Q: The target is a gamma-glutamylcyclotransferase family protein from Poaceae.

Target sequence: MAEATPTMVFVYGTLKRGFPNHSLLVASATPFVGAASTAGPASLIIGPYSVPFLLPTPASASSGRVVSGELYAPSPAALAELDALEGTHIGVYERRPITVVVDGSGEVVQAEAYFAHPSYAEALWRRCGGEEAEIGEYTVDHAGEYVPKSERLADAAGLIDAIHRFVATATDNRRRAHGLLP

Starting binder sequence: MSKEQLYRLYMGAIRRALEEGDEEQAILAAAAFIEFYRAHFGEPGPELPEAKRPLFKPEVFERFLERLRRQ

Predicted starting complex, target first:
């Protein structure tokens, strides 16, 4: 039976080697293909729980930079587990195509990555500070601030609810300031 | 993705793991490549001549990697 071409996955955050969620890739026996970077500018920000978010669309023509990460070759079963971790079924992330370049060889690969869901991505970007919040790498210092799912107070939709509240806080502050100047 | 690109990516992953002394990762990459290549292209993995051919059959390749792990 013929199968589709394998999905190479570009990870840029907590799934990287030495980062908090890498054990999922180890447990699923997902091979590390190589270190890689985005072929063109991408917008990466840090949101609630020190969770990284790659944005699906650059917010402006001048935003974005090369984002560094890692390329992996998950089995279909491992890919389903990654989708579950990334909450694609509840609109946390959306797995979308991305062109990356493998470090060293320079080989261009058509991979996929988890992007912030469009339903909140722009609002989150603005709340985080816009272009000034964009970074090229999720670092060990960011991971030191990362709050794993097991340490978050119980809510089935934990991260997405935290995102919505985070964004709403900025809206509430704006409304109060606006009301002071009739 | 072409067979040639897949070959290069997986061979690079195996070589890198071996250069780093990470035999476990080398075994994972080799096994994943063989299984994917067979399922995806309907063929055994890439072959080498007799001294060079059966390297990519799962059982032969695993014996090779097991010998490397014992060193």
């Amino acid at each position: 039976m013929a199968e589709a071409t394998p999905t190479m996955v570009f990870v840029y955050g907590t799934l990287k080697r030495g980062f908090p969620n890498h054990s999922l890739l180890v447990a699923s026996a997902t091979p590390f293909v190589g270190a890689a970077s985005t072929a063109g500018p991408a917008s990466l920000i840090i949101g609630p729980y020190s969770v990284p978010f790659l944005l699906p669309t650059p917010a402006s023509a001048s935003s974005g930079r090369v984002v560094s990460g890692e390329l992996y070759a998950p089995s279909p079963a491992a890919l389903a587990e990654l989708d579950a971790l990334e909450g694609t079924h509840i609109g946390v992330y959306e797995r979308r195509p991305i062109t990356v370049v493998v470090d060293g060889s320079g080989e261009v690969v058509q991979a996929e990555a988890y992007f912030a869901h469009p339903s909140y991505a722009e609002a989150l970007w603005r709340r985080c500070g816009g272009e000034e919040a964009e970074i090229g790498e999720y670092t060990v210092d960011h991971a030191g601030e990362y709050v794993p799912k097991s340490e978050r107070l119980a809510d089935a939709a934990g991260l997405i609810d935290a995102i919505h509240r985070f964004v709403a806080t900025a809206t509430d502050n704006r409304r109060r300031a606006h009301g002071l100047l009739p | 993705m072409s067979k040639e690109q897949l070959y290069r990516l997986y061979m690079g992953a195996i070589r890198r793991a071996l250069e780093e002394g990470d035999e476990e990762q080398a075994i994972l990459a080799a096994a994943a490549f063989i299984e994917f290549y067979r399922a995806h292209f309907g063929e055994p993995g890439p072959e080498l001549p007799e001294a060079k051919r059966p390297l990519f059959k799962p059982e032969v390749f695993e014996r090779f990697l097991e010998r490397l792990r014992r060193q």

A: All structures and changes in binding discussed here are computational predictions, not experimental observations.

Q: The first trial is L9F/F36W. What do the original residues touch, and how does the pair fare?

A: The binder's Leu9, in helix 1, rests against target Met8, Val33 and Val109, while its Phe36, in helix 2, covers target Thr5 and Pro6. The variant ranks worse than the starting design, and its position on the target is uncertain. Both mutations add bulk that may fit poorly, but their effects cannot be separated.

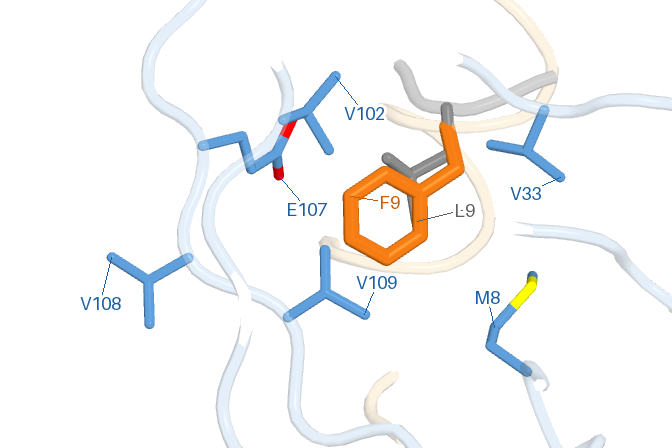
L9F laid onto the earlier pose near target Met8, Val33 and Val109, with the old side chain gray, the new one orange and target residues blue. The close-ups each come from a single predicted structure, whose polar contacts are dashed; some don't hold up in repeat predictions, and the text doesn't count them.

Q: What about R8H?

A: Arg8, in the binder's first helix, forms a salt bridge with target Glu107. Histidine is inferior by the score, so the start remains the running best. No reliable binding arrangement emerges, but a shorter, mostly neutral side chain would be a poorer partner for glutamate.

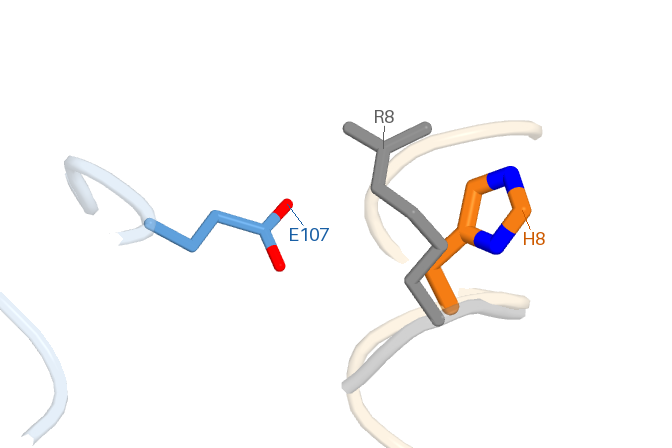
R8H beside target Glu107.

Q: How does L9K compare with the start?

A: This replaces the binder leucine that meets target Met8, Val33 and Val109, and it ranks worse. Lysine's contacts cannot be assigned with confidence. Burying a charge among those nonpolar strand residues is probably costly.

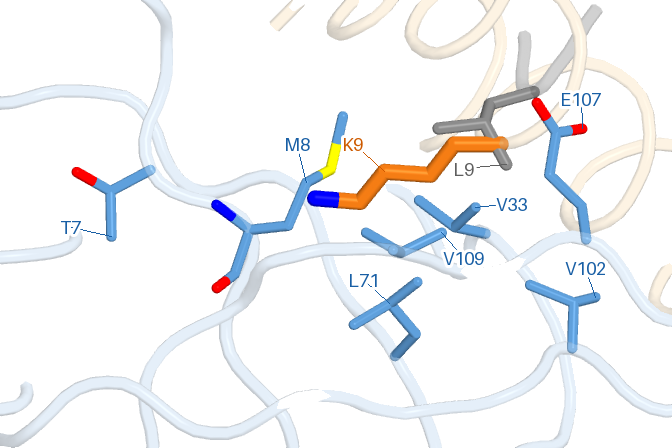
L9K laid onto the earlier pose, near target Met8, Val33, Glu107 and Val109.

Q: And F36E, in helix 2?

A: The binder's Phe36 lies against Thr5 and Pro6 in a target loop. With glutamate there, the design ranks worse than the start and has no dependable placement. A carboxylate is likely a poor substitute for an aromatic face against proline's ring.

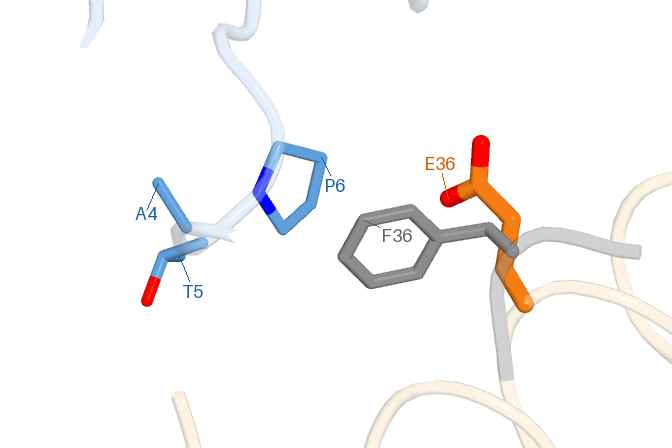
F36E overlaid on the earlier pose beside target Ala4, Thr5 and Pro6.

Q: What happens with Y10I?

A: Tyr10, in binder helix 1, contacts target Met8 and Ala73. By the score, this variant is inferior to the start. Its docking is uncertain, though the shorter, branched isoleucine may fail to fill the space that tyrosine occupies.

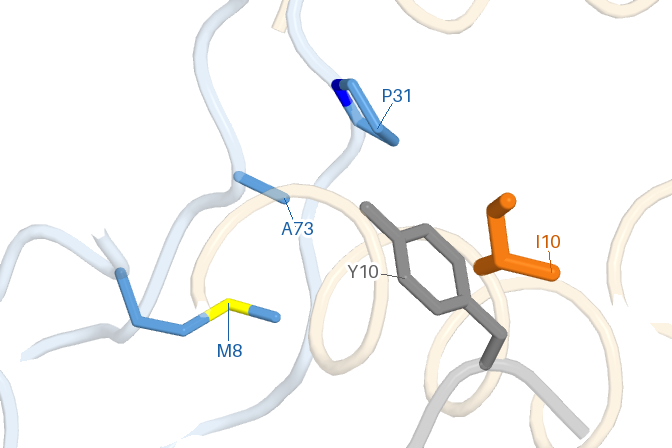
Y10I overlaid on the earlier pose with target Met8, Pro31 and Ala73.

Q: Q25E/H40Y changes two residues in helix 2. What follows?

A: Binder Gln25 leans on target Phe32. Binder His40 touches target Ala4 and Thr5 and hydrogen-bonds to the Ala4 backbone. The pair ranks better and becomes the running best.

The new Glu25 hydrogen-bonds to the backbone of target Phe32, and the new Tyr40 lies against target Thr5 and Pro6, while binder Tyr10 loses its contacts with target Met8 and Ala73. The backbone bond, the larger ring against proline, or both could explain the gain.

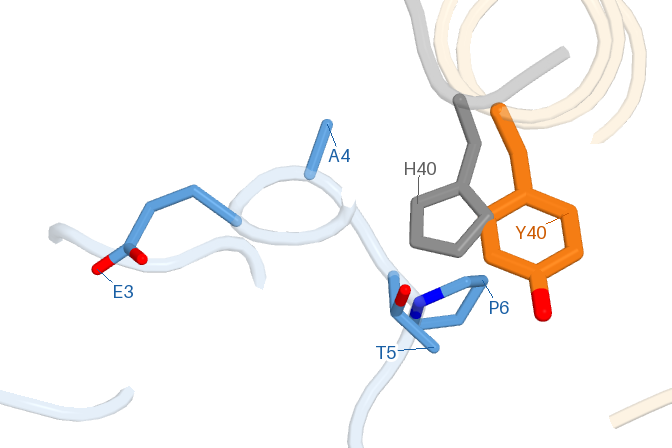
H40Y with target Glu3, Ala4, Thr5 and Pro6.

Q: With that pair carried forward, what does L6V do?

A: Leu6, in binder helix 1, only grazes target Pro6 and Met8. The mutation ranks worse than the running best, leaving no trustworthy pose. Such light contacts explain little, though valine is shorter and less suited to a helix.

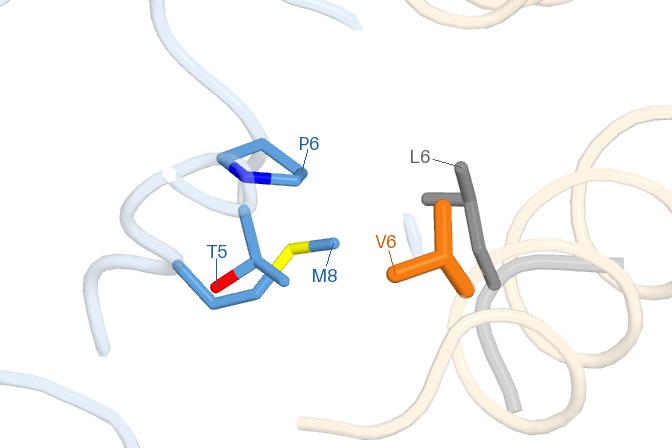
L6V near target Thr5, Pro6 and Met8.

Q: How does E20Y/F64Y fare?

A: The binder's Glu20, in helix 1, makes a salt bridge with target Arg17, while its Phe64, in helix 3, has no consistent target contact. The result is far inferior by the score and cannot be placed reliably. Losing the charge pair is a plausible cause, but the added hydroxyl at position 64 might also disturb the binder's own packing.

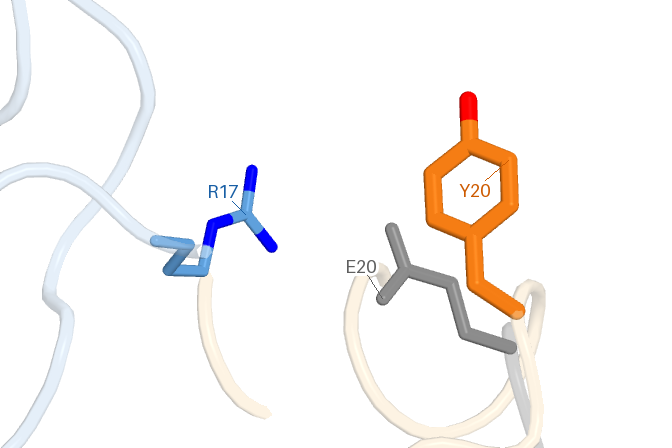
E20Y beside target Arg17.

Q: What about A39R?

A: Ala39, in binder helix 2, just brushes target Ala4. Arginine is superior by the score and joins the running best. It makes only glancing contact with target Ser75 and Pro76. Elsewhere, binder Tyr10 now meets target Pro31, binder Phe36 reaches target Ala73, and binder Gln71 hydrogen-bonds to the backbone of target Ser28. The benefit may therefore be indirect, through a change in how the binder sits.

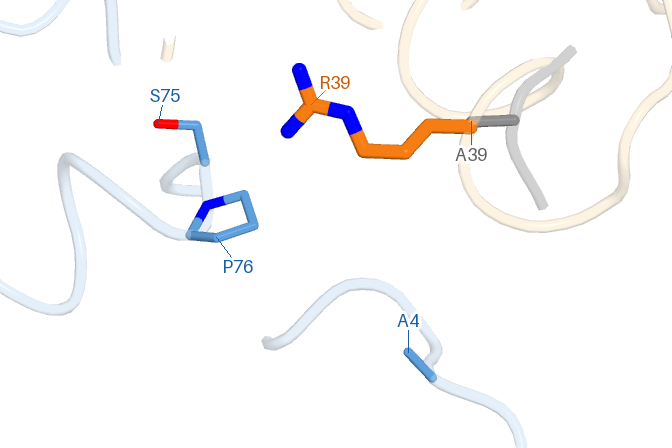
A39R with target Ala4, Ser75 and Pro76.

Q: On that background, what comes of E20D/F41Q?

A: Binder Glu20 pairs with target Arg17, and binder Phe41, in helix 2, lightly touches target Glu3. This trial ranks far worse, with no clear binding arrangement. Aspartate keeps the charge but may lack the reach, and glutamine removes a ring that could support the fold. Neither mutation can be singled out.

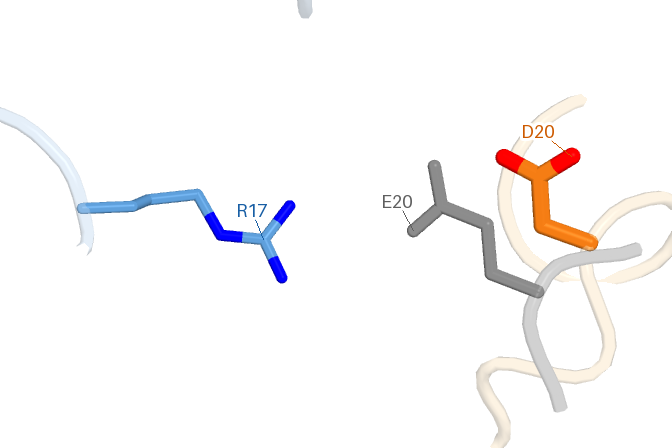
E20D beside target Arg17.

Q: And R8P?

A: The binder's Arg8 both lies against target Glu107 and forms a salt bridge with it. Proline ranks far worse than the running best. The pose is unresolved, but proline removes the positive charge, as histidine largely does, and probably distorts helix 1 as well.

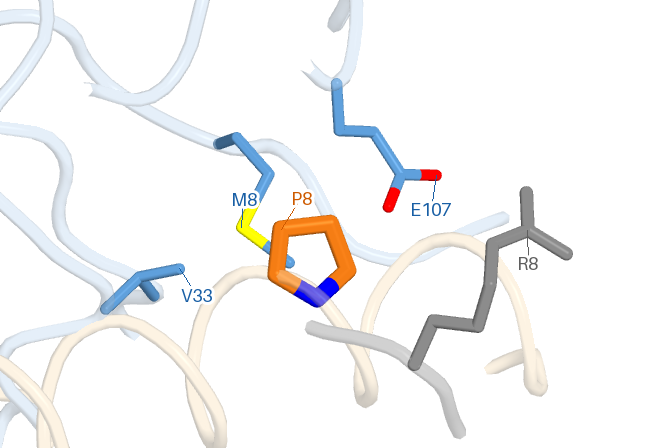
R8P laid onto the earlier pose near target Met8, Val33 and Glu107.

Q: What does R67E do in helix 3?

A: Binder Arg67 hydrogen-bonds to the backbone of target Ala27 and touches target Ala29. By the score, the charge reversal is far inferior. Glu67 finds no lasting target contact. Binder Tyr10 moves from target Pro31 to Ala73, binder Phe36 leaves that alanine, and binder Arg8 loses its close packing with target Glu107. Arginine probably donates its hydrogen bond to a backbone carbonyl, which glutamate cannot do.

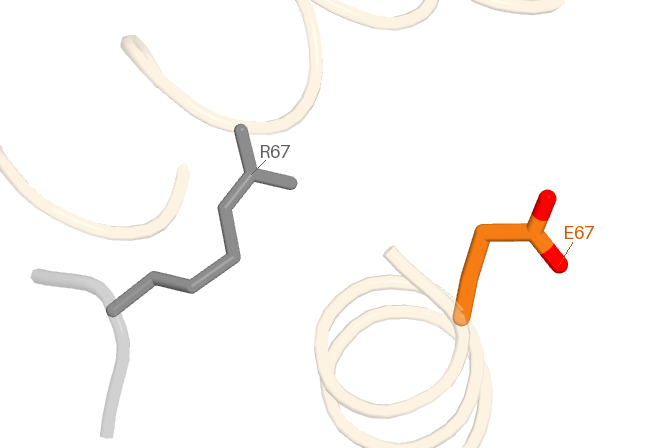
R67E with the old binder laid onto the new pose and no target residue close enough to draw.

Q: What about R67Y at the same position?

A: This replaces the same link to target Ala27 and Ala29, and it also ranks far worse. Tyr67 does not steadily engage the target. Binder Leu6 and Tyr10 gain contacts with target Pro6 and Ala73, respectively, but binder Gln71 loses its bond to target Ser28, and binder Arg8 again loses packing. Since a neutral ring also falls short, arginine's reach and hydrogen bonding seem to matter.

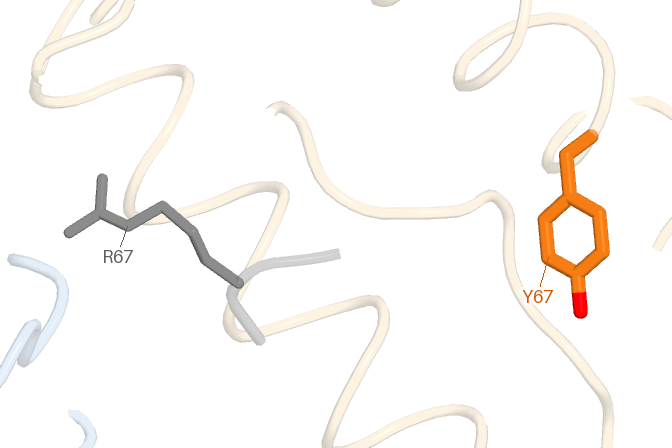
R67Y with the old binder overlaid on the new pose and no target residue within drawing range.

Q: How does A29T fare?

A: The binder's Ala29, in helix 2, sits at the very edge of contact with target Pro31. Threonine ranks better and is carried forward. It settles against that proline, and binder Phe41 gains contact with target Thr5, although binder Tyr10 leaves Pro31 and binder Arg8 keeps only its salt bridge to target Glu107. The slightly larger side chain probably fills a gap.

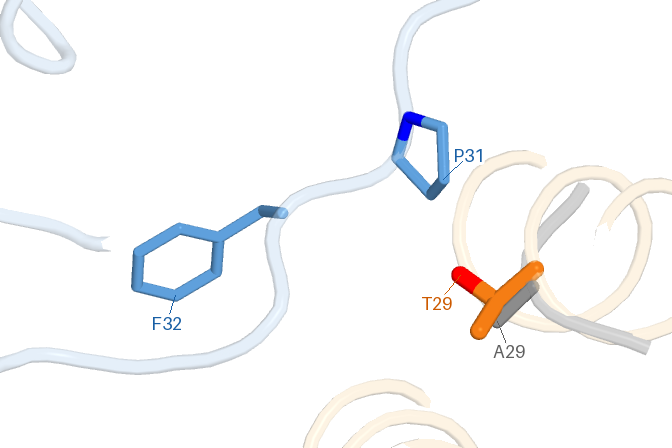
A29T beside target Pro31 and Phe32.

Q: What happens when L6V/R67Y is made on this running best?

A: Here binder Leu6 rests on target Pro6, and binder Arg67 bonds to the backbone of target Ala27. The combination is far inferior by the score. Val6 still meets the proline, but Tyr67 has no stable target partner.

Binder Met1 and Arg39 gain contacts with target Pro6 and Pro76, respectively. Meanwhile, binder Glu20, Phe36 and Phe41 lose their respective links to target Arg17, Ser75 and Thr5. This suggests a shift across the interface, to which either mutation could contribute.

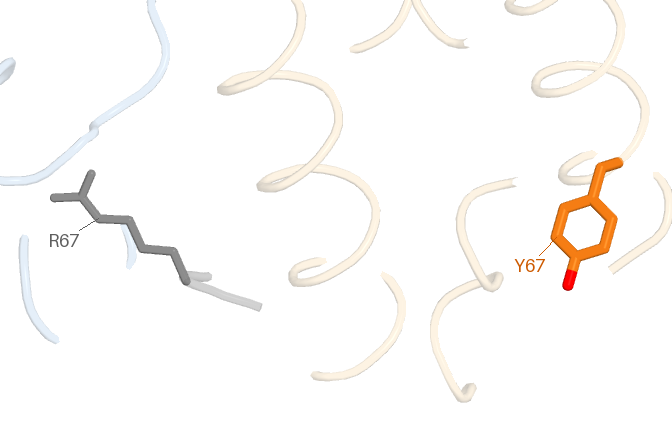
R67Y with the old binder placed on the new pose and no target residue near enough to show.

Q: And F36V/Q71M?

A: Binder Phe36 now spans target Pro6, Ala73 and Ser75. Gln71, in the binder's terminal loop, hydrogen-bonds to target Ser75 and the Ser28 backbone, and lies against target Ser75 and Ala77. The pair ranks worse.

Val36 keeps only the proline contact, and Met71 holds nothing consistently. Binder Leu28, Phe41 and Arg67 also lose their respective contacts with target Ala29, Thr5 and Ala27. Reduced nonpolar coverage and lost hydrogen bonds are both plausible causes.

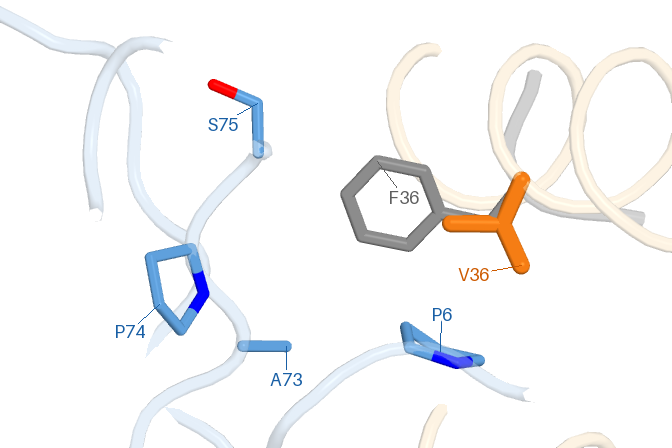
F36V with target Pro6, Ala73, Pro74 and Ser75.

Q: What does Y40E do?

A: The binder's Tyr40 lies along target Ala4, Thr5 and Pro6. Glutamate ranks far worse than the running best, and its contacts are uncertain. As at binder position 36, this target loop appears to suit a ring better than a negative charge.

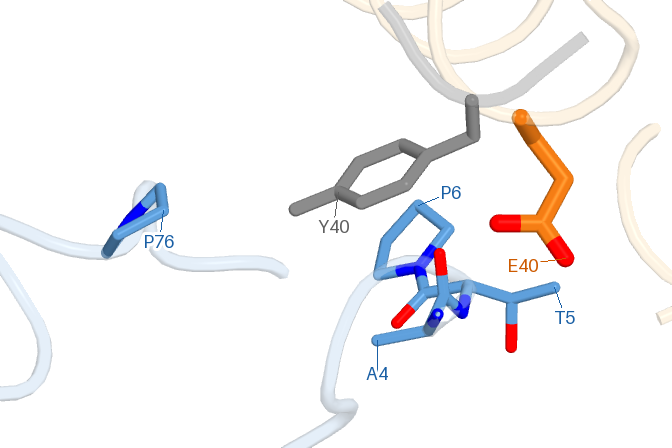
Y40E laid onto the earlier pose near target Ala4, Thr5, Pro6 and Pro76.

Q: How does L6V alone fare now that the binder carries Thr29 and Arg39?

A: Binder Leu6 sits against target Pro6 in this design. Valine is far inferior by the score and makes no persistent target contact. Binder Arg39 gains target Pro76, but binder Glu20, Phe36 and Phe41 lose the same links as in L6V/R67Y. Those losses thus occur without R67Y, suggesting that leucine helps seat the whole binder.

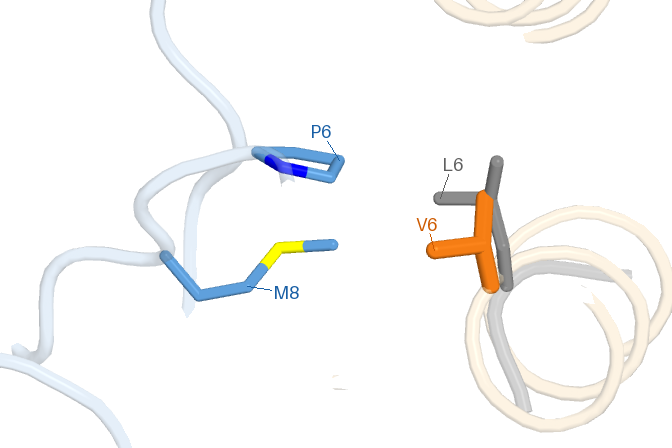
L6V beside target Pro6 and Met8.

Q: Which design is best overall?

A: The one carrying Q25E/A29T/A39R/H40Y. It ranks far better than the start, and its interface is predicted with confidence.

Its sequence: MSKEQLYRLYMGAIRRALEEGDEEEAILTAAAFIEFYRRYFGEPGPELPEAKRPLFKPEVFERFLERLRRQ

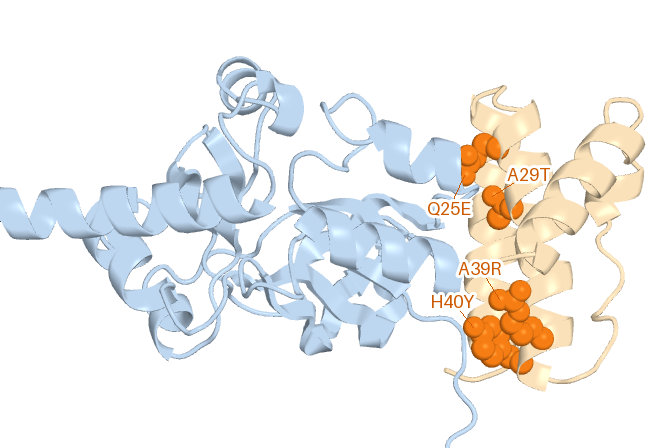
The whole final complex, with the target pale blue, the binder pale orange and the side chains that differ from the start as orange spheres.

Q: What does this target want from a binder?

A: Along binder helix 1, the predictions favor leucine at position 6 against target Pro6, and leucine at 9 against target Val33 and Val109. Long charged side chains accompany them, with binder Arg8 pairing with target Glu107 and binder Glu20 with target Arg17, although position 20 is changed only in paired mutations. Binder Gln5 and Arg16 add hydrogen bonds to the target's strands, but no trial tests them.

In helix 2, they favor aromatic rings at 36 and 40 against the target loop around Pro6, and threonine at 29 against target Pro31. Binder Glu25 bonds to the backbone of target Phe32, though its benefit is not separated from that of binder Tyr40. Arginine at 39 seems to help indirectly.

Near the binder's C terminus, they favor hydrogen-bonding side chains: arginine at 67 for the backbone of target Ala27 and, less certainly, glutamine at 71 for target Ser28 and Ser75.

The predictions disfavor lysine at binder position 9, glutamate at 36 or 40, valine at 6, histidine or proline at 8, and glutamate or tyrosine at 67. Broadly, they favor keeping charge off the target's nonpolar patches and preserving the reach of side chains that meet its polar groups.